The target is a MarR family transcriptional regulator from Anaerococcus, possibly a single domain of it.

Target sequence: MLKFEEYMPFATSKAAKIMNDAFNNVVLKYGLTRSQCIAMYYINSVGSTNQKDLAKQMNIRESTMTGLLDRMERDDLIERKPDIEDMRRKSISLSKKGVEELNNISHVSEEFIKEASIKIDDESIGIFHKVLDQMVESVLEWQDNKIKSLE

Starting minibinder: MSEEFEALEAFRARLNAIRDSGDLDRPELARLYREYSIFTDRNLEDFTEADSALDQELQDAFKAVAAR

Folding the sequences together gives this model.
Amino acid sequence: MLKFEEYMPFATSKAAKIMNDAFNNVVLKYGLTRSQCIAMYYINSVGSTNQKDLAKQMNIRESTMTGLLDRMERDDLIERKPDIEDMRRKSISLSKKGVEELNNISHVSEEFIKEASIKIDDESIGIFHKVLDQMVESVLEWQDNKIKSLE
Amino acid sequence: MSEEFEALEAFRARLNAIRDSGDLDRPELARLYREYSIFTDRNLEDFTEADSALDQELQDAFKAVAAR
Repeated sequence: MLKFEEYMPFATSKAAKIMNDAFNNVVLKYGLTRSQCIAMYYINSVGSTNQKDLAKQMNIRESTMTGLLDRMERDDLIERKPDIEDMRRKSISLSKKGVEELNNISHVSEEFIKEASIKIDDESIGIFHKVLDQMVESVLEWQDNKIKSLE
Repeated sequence: MSEEFEALEAFRARLNAIRDSGDLDRPELARLYREYSIFTDRNLEDFTEADSALDQELQDAFKAVAAR
């Protein structure tokens, strides 16, 4: 019988939650949440974006992203303006305060990444990435085939 | 109802208490907003559509109370 903790989708979910919570607990001391930091990093990297693309990047519902963006705008971390190419959508960019806050915590992100991997050699990291990618690909193929067979 | 939905409802009840007090306690409102924001931002990946809808209502309510 498969042990609960040996079930890989559960193990990866549990590991991600623990690491995400650890990062969140640290950035909270700087007045930010993990979700805010991730959003700000993505927005900064592309210059400007929209709600749909940001939600997709963060793998959360677009309706859920609305709440995050409203809170970030209220906290003056982002600015939303009518999109030049589609006036029905708003472009999202970092505010001046948002850029300053991101710069204040950039070392925390770098330390987190370094500390998470410092005891793991590059070969093991590479294998982990390949395994994870293959698991995702296999599950998605299974899902597509299974749903088609049930139609 | 999800645990997230019940927590959001509890935040709404606390906001309503602040709204309904005689003098608006802005320090308490700010503290509540921060607690609510931390909770929601930590749990975003677990939100259902109902959670997201209530979250949006709660954001609107916070904005309305703060504008008084």

All structures here are computed, so every effect on binding is a prediction rather than a measurement.

## T40I/L44E/S52D

The T40I/L44E/S52D mutant should bind far less avidly than the starting design. In the binder's second helix, Thr40 originally hydrogen-bonds to target Arg71, while Leu44 packs against target Thr64 and Leu68. Ser52, in the third helix, hydrogen-bonds to that same threonine. The mutant cannot be placed with confidence. Burying a charge in place of Leu44 is a plausible cause, but any of the mutations could contribute.

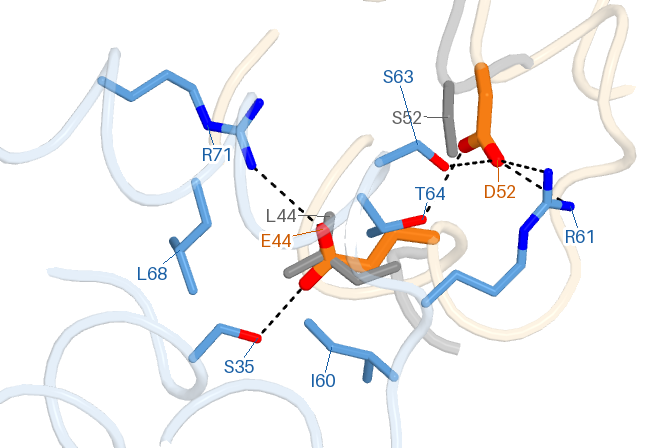
L44E and S52D near target Ser63, Thr64 and Leu68, with old side chains in gray, new ones in orange and target residues in blue. Dashes in these pictures mark polar contacts in a single prediction; the text follows the consensus of the predictions, so the two can differ.

## Y33F/R34S/S37L

Under Y33F/R34S/S37L, predicted affinity drops steeply. In the starting design's second helix, Tyr33 rests on target Arg74, Arg34 hydrogen-bonds to the backbone of target Leu28, and Ser37 grazes target Arg71. The mutations remove polar groups facing a charged surface, but without a reliable pose their effects cannot be separated.

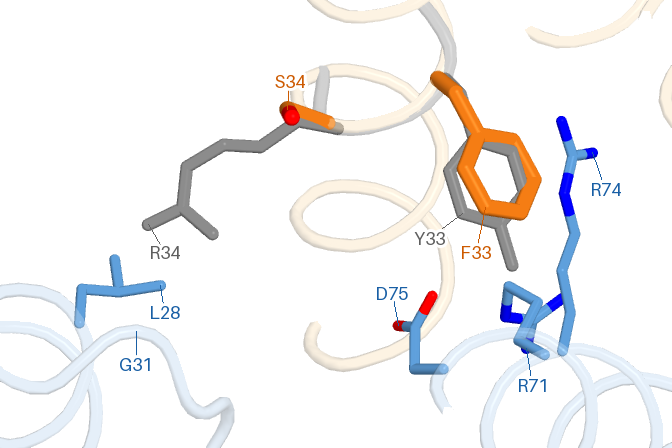
Y33F and R34S overlaid on the earlier design's pose, near target Leu28, Arg71 and Arg74.

## D41E

Introducing D41E into the binder is predicted to decrease its affinity. Binder Asp41 hydrogen-bonds to target Thr33, forms a salt bridge with Arg71 and reaches Ser35 through a backbone hydrogen bond. Glutamate keeps the charge, yet gives no dependable pose. Its extra methylene probably pushes the carboxylate out of position, suggesting that length matters here.

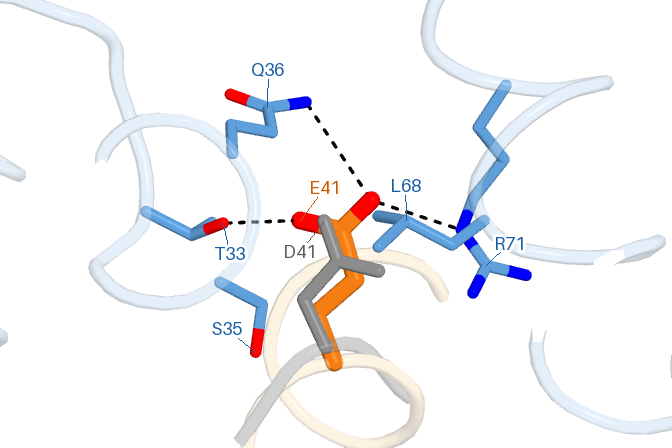
D41E among target Thr33, Ser35, Gln36 and Arg71.

## S37Y/R42N/E49T

According to the model, S37Y/R42N/E49T likely diminishes binding severely. Binder Arg42 had hydrogen-bonded to target Asn25, and binder Glu49 had paired with target Arg61 and Ser63. Both become shorter and neutral, while a large ring replaces Ser37 beside target Arg71. Lost polar contacts or crowding could be responsible, but the mutant's placement is too uncertain to tell.

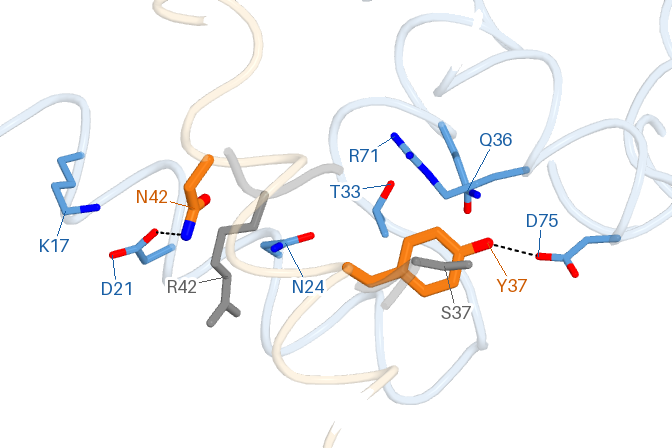
S37Y and R42N with target Asp21, Asn24, Arg71 and Asp75.

## T40A

The T40A mutant should bind far more avidly than the starting design. Binder Thr40 packed against and hydrogen-bonded to target Arg71, whereas alanine hardly reaches it. Elsewhere, binder Asp41 gains a hydrogen bond to target Gln36, and binder Gln56 trades its bond to target Asp70 for packing on Thr66.

Alanine favors a helix and takes little room, so it may let neighboring residues settle better around the arginine. That would also fit the poor result with the bulkier Ile40, although that came with other mutations. T40A becomes the working design.

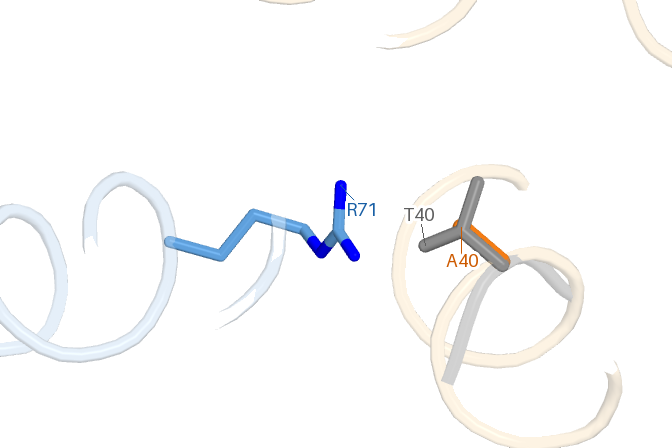
T40A beside target Arg71.

## D41Q/E49S

Under D41Q/E49S, modeled affinity falls far below that of the working design, and no trustworthy pose emerges. The binder gives up the charges that paired Asp41 with target Arg71 and Glu49 with target Arg61. Glutamine is also longer than aspartate, so the result agrees with D41E, though Ser49 may share the blame.

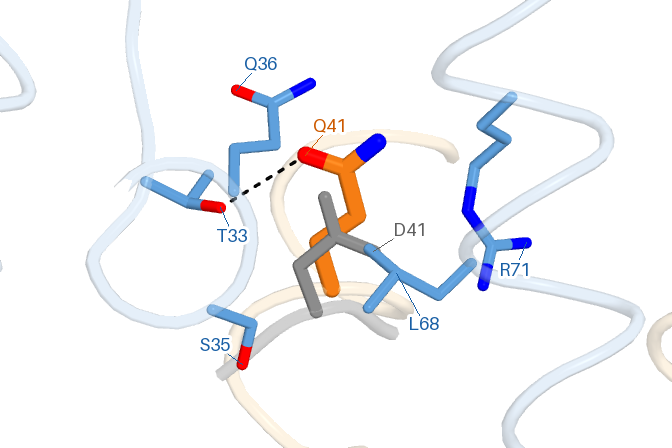
D41Q among target Thr33, Ser35, Gln36 and Arg71.

## F47Q/Q56Y

Introducing F47Q/Q56Y is expected to reduce affinity sharply. In the binder's loop, Gln47 keeps the phenylalanine's backbone hydrogen bond to target Arg61 and its packing on Thr64. Binder Tyr56 lies against target Thr66, as glutamine did. These nearly unchanged contacts do not explain the loss, though the ring of Phe47 might help shape the loop.

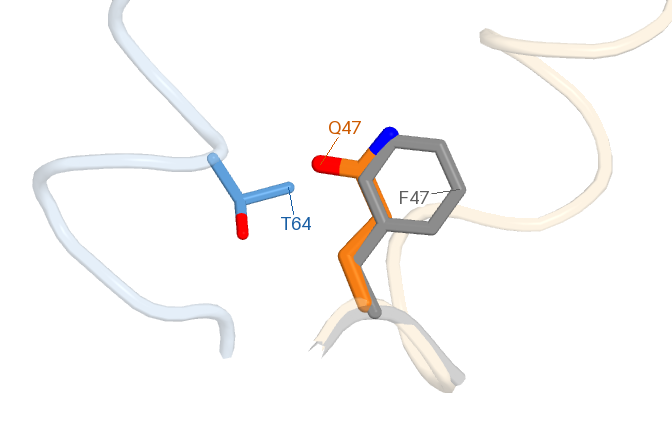
F47Q next to target Thr64.

## L44G/D46Y

The model suggests that L44G/D46Y greatly diminishes binding. Binder Leu44 covered target Thr64 and Leu68, but glycine only brushes the threonine. Binder Tyr46 gains a hydrogen bond to target Asn20, where aspartate had merely skirted Lys17. The binder also loses hydrogen bonds from Tyr36 to target Arg71 and from Asp41 to target Thr33. Glycine probably leaves a hollow and loosens the helix, although its effect is not isolated.

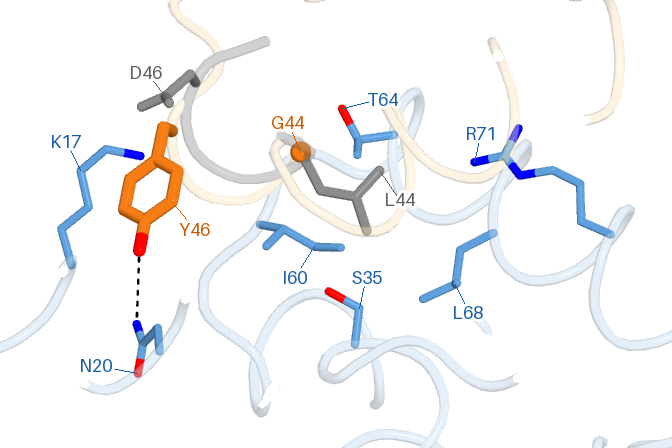
L44G and D46Y with target Lys17, Asn20, Thr64 and Leu68.

## R42K/Q56N

The R42K/Q56N mutant should bind more avidly than the working design. Binder Lys42 gives up the arginine's hydrogen bond to target Asn25 and sits loosely near Asp21. In the third helix, Asn56 retains the glutamine's packing on target Thr66 and adds hydrogen bonds to the backbone of Ser63 and Gly67. The shorter amide seems well placed for that backbone, but neither mutation is tested alone. Both join T40A in the working design.

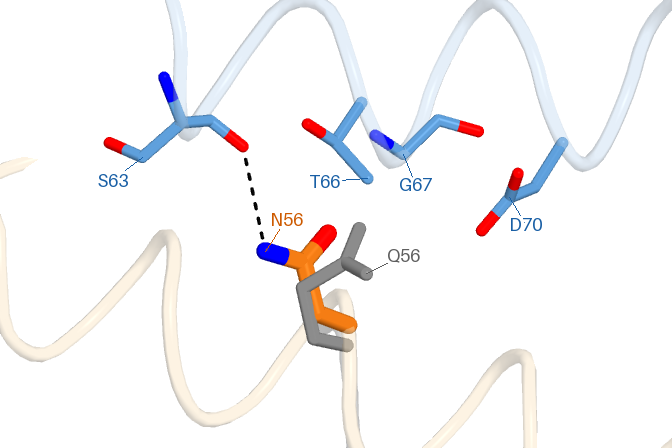
Q56N with target Ser63, Thr66, Gly67 and Asp70.

## N16D

Under N16D, predicted affinity hardly moves. Position 16, in the binder's first helix, makes no lasting target contact as either residue. The hydrogen bond from binder Arg34 to the backbone of target Leu28 disappears, apparently at little cost. The mutation is not kept.

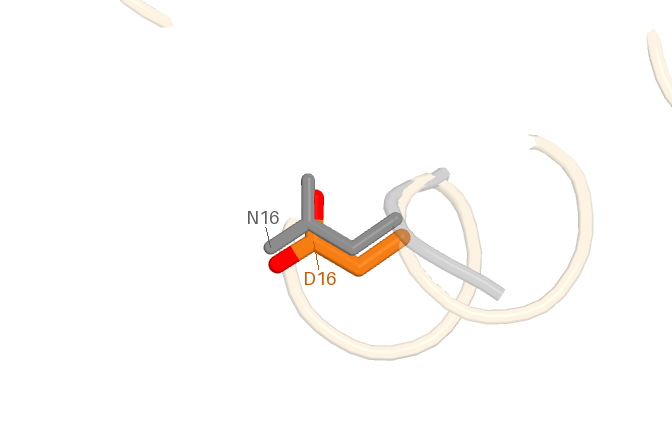
N16D, with no target residue close enough to draw.

## Y36L/S37D/F62L

Introducing Y36L/S37D/F62L causes a large predicted loss of affinity. Binder Tyr36 both packed on and hydrogen-bonded to target Arg71, which leucine scarcely touches. Binder Asp37 gains salt bridges to target Arg71 and Arg74 but also approaches the negative Asp75. Binder Leu62 loses the phenylalanine's faint contact with target Arg74. The new salt bridges do not rescue the mutant, perhaps because repulsion and the missing tyrosine outweigh them.

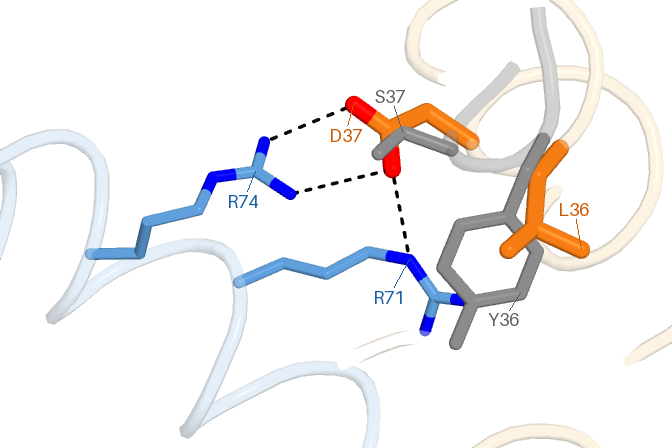
S37D and Y36L facing target Arg71 and Arg74.

## Q59I

By the model's account, Q59I likely has no real effect on binding. Binder Ile59 lies against target Asp70 and Arg71 just as glutamine did, suggesting that this packing needs no amide. Binder Tyr33 gains a hydrogen bond to target Asp75 without evident benefit. The working design keeps Gln59.

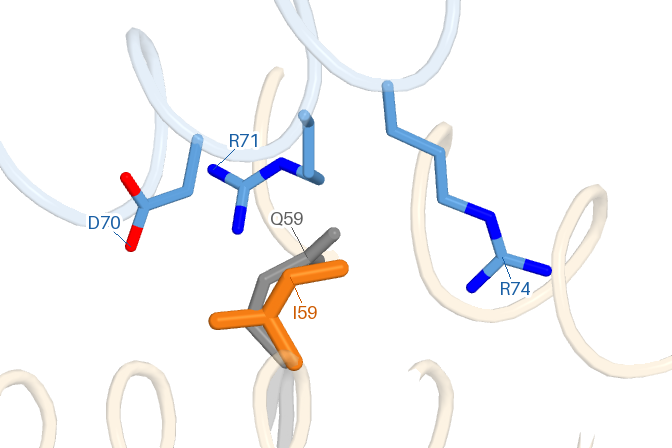
Q59I against target Asp70, Arg71 and Arg74.

## A66S

The A66S mutant should bind about as well as the working design. Near the end of the binder's third helix, serine hydrogen-bonds to target Arg74, which alanine only grazed. A bond at the rim may gain little because water satisfies the same groups. Ala66 stays.

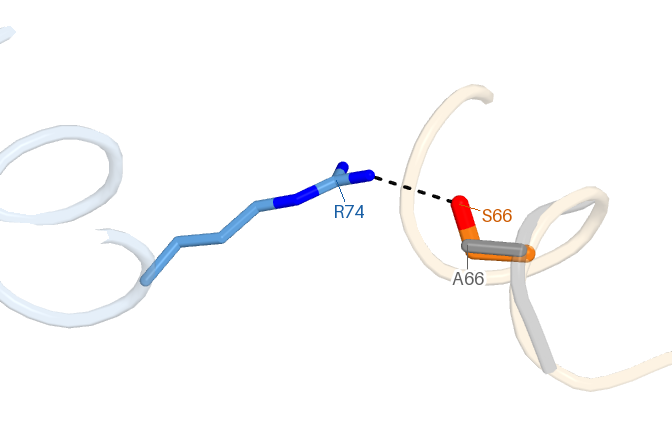
A66S beside target Arg74.

## A7V/E45F/Q59M

Under A7V/E45F/Q59M, computed affinity moves upward. Binder Phe45 exchanges the glutamate's salt bridge with target Arg34 for hydrophobic packing on target Met58 and Ile60. The long, flexible Met59 keeps contact with target Asp70 and Arg71 and extends to Arg74. Binder Tyr33 also packs on target Arg71, and binder Lys63 pairs with target Asp70. Position 7 remains away from the interface. Broader packing plausibly explains the gain, and all three mutations are carried forward.

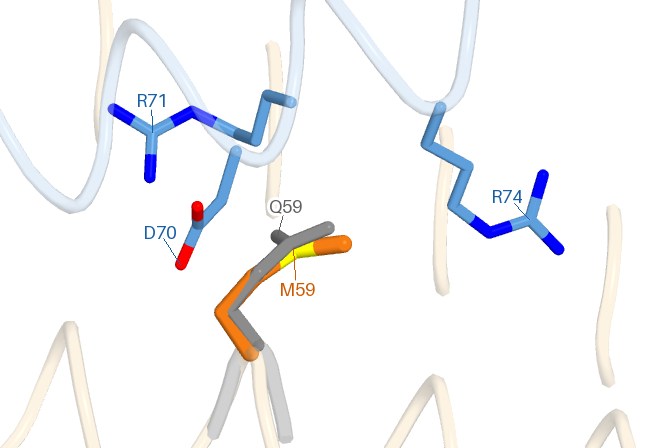
Q59M against target Asp70, Arg71 and Arg74.

## K42E/E49D/M59Q

Introducing K42E/E49D/M59Q lowers the predicted affinity. Binder Glu42 puts a negative charge near target Asp21, where lysine was complementary. Returning to Gln59 forfeits the contact with target Arg74, and the new contacts of binder Tyr33 and Lys63 vanish too. Binder Asp49 forms a salt bridge with target Arg61, which Glu49 now barely reaches in the working design. Repulsion and reduced packing may together outweigh that gain.

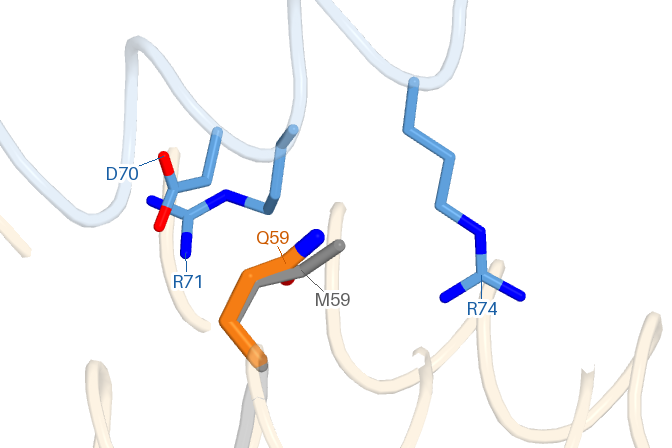
M59Q with target Asp70, Arg71 and Arg74.

## F45E/N56Q

In the model, F45E/N56Q likely leaves binding about where it is. Binder Glu45 leaves target Met58 and Ile60 and restores the salt bridge with target Arg34. Binder Gln56 loses the backbone bond to target Gly67 but keeps Ser63 and Thr66. Unless these reversions offset each other, neither Phe45 nor Asn56 is essential, which cautions against crediting them alone for the earlier gains. The working design retains both.

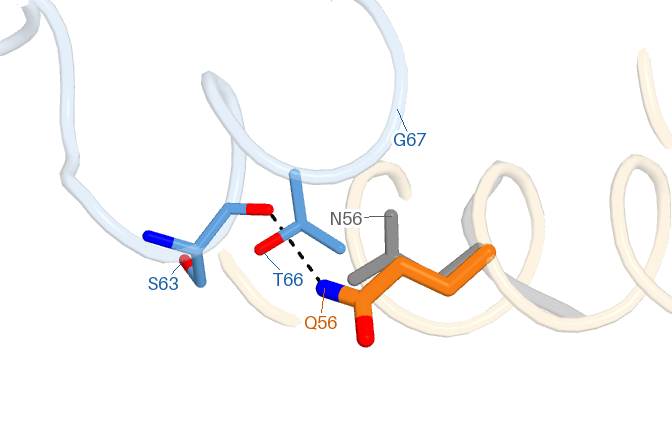
N56Q with target Ser63, Thr66 and Gly67.

## E4D/E57R/A61Y

The E4D/E57R/A61Y mutant should bind much as the working design does. None of these binder positions contacts the target steadily before or after mutation. The salt bridge from binder Lys63 to target Asp70 is lost, again with no clear penalty. The mutations are not adopted.

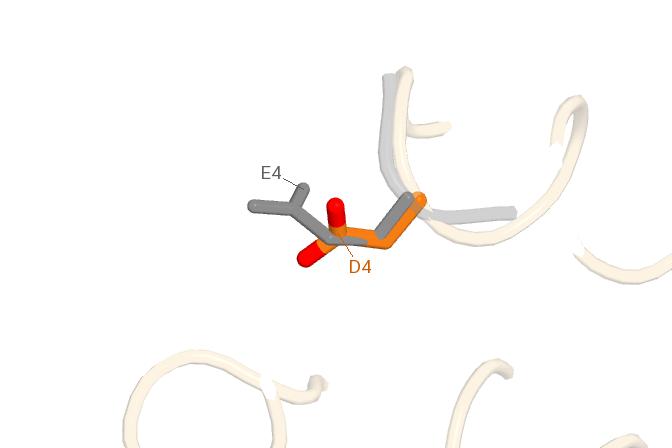
E4D, with no target residue within drawing range.

## What the target favors

The best design is A7V/T40A/R42K/E45F/Q56N/Q59M. It has a confidently modeled interface and is predicted to bind far better than the starting design.

Final sequence: MSEEFEVLEAFRARLNAIRDSGDLDRPELARLYREYSIFADKNLFDFTEADSALDNELMDAFKAVAAR

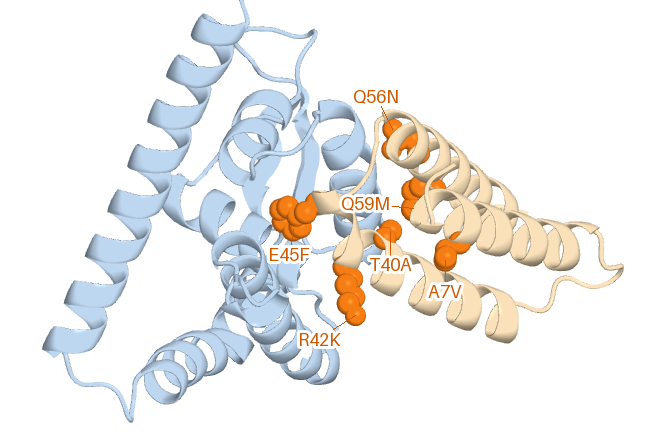
The final complex, with the target in pale blue, the binder in pale orange and side chains that differ from the start as orange spheres.

The predictions favor a binder whose second and third helices gather around target Arg71. Binder Asp41 and Asp55 supply negative charge, Tyr33 and Tyr36 pack against the arginine, and a small alanine at position 40 gives the clearest single gain. Position 41 appears to need a short acid that also reaches target Thr33 and Gln36.

Nearby, the predictions favor hydrophobic residues, with binder Leu44 on target Ile60, Thr64 and Leu68, and binder Phe47 on target Thr64. Binder Ser52 offers a small hydroxyl to that threonine. Position 56 accepts either amide along the target backbone, and position 45 seems to accept either phenylalanine or glutamate. Methionine at 59 spans target Asp70, Arg71 and Arg74, and lysine suits position 42 near target Asp21.

The predictions argue against lengthening Asp41. Less certainly, since these changes came in combination, they disfavor charging or removing the Leu44 side chain, replacing Tyr36 or Phe47, and placing acids near target Asp21 or Asp75. An extra hydrogen bond at the rim, or changes away from the interface, bring little predicted benefit.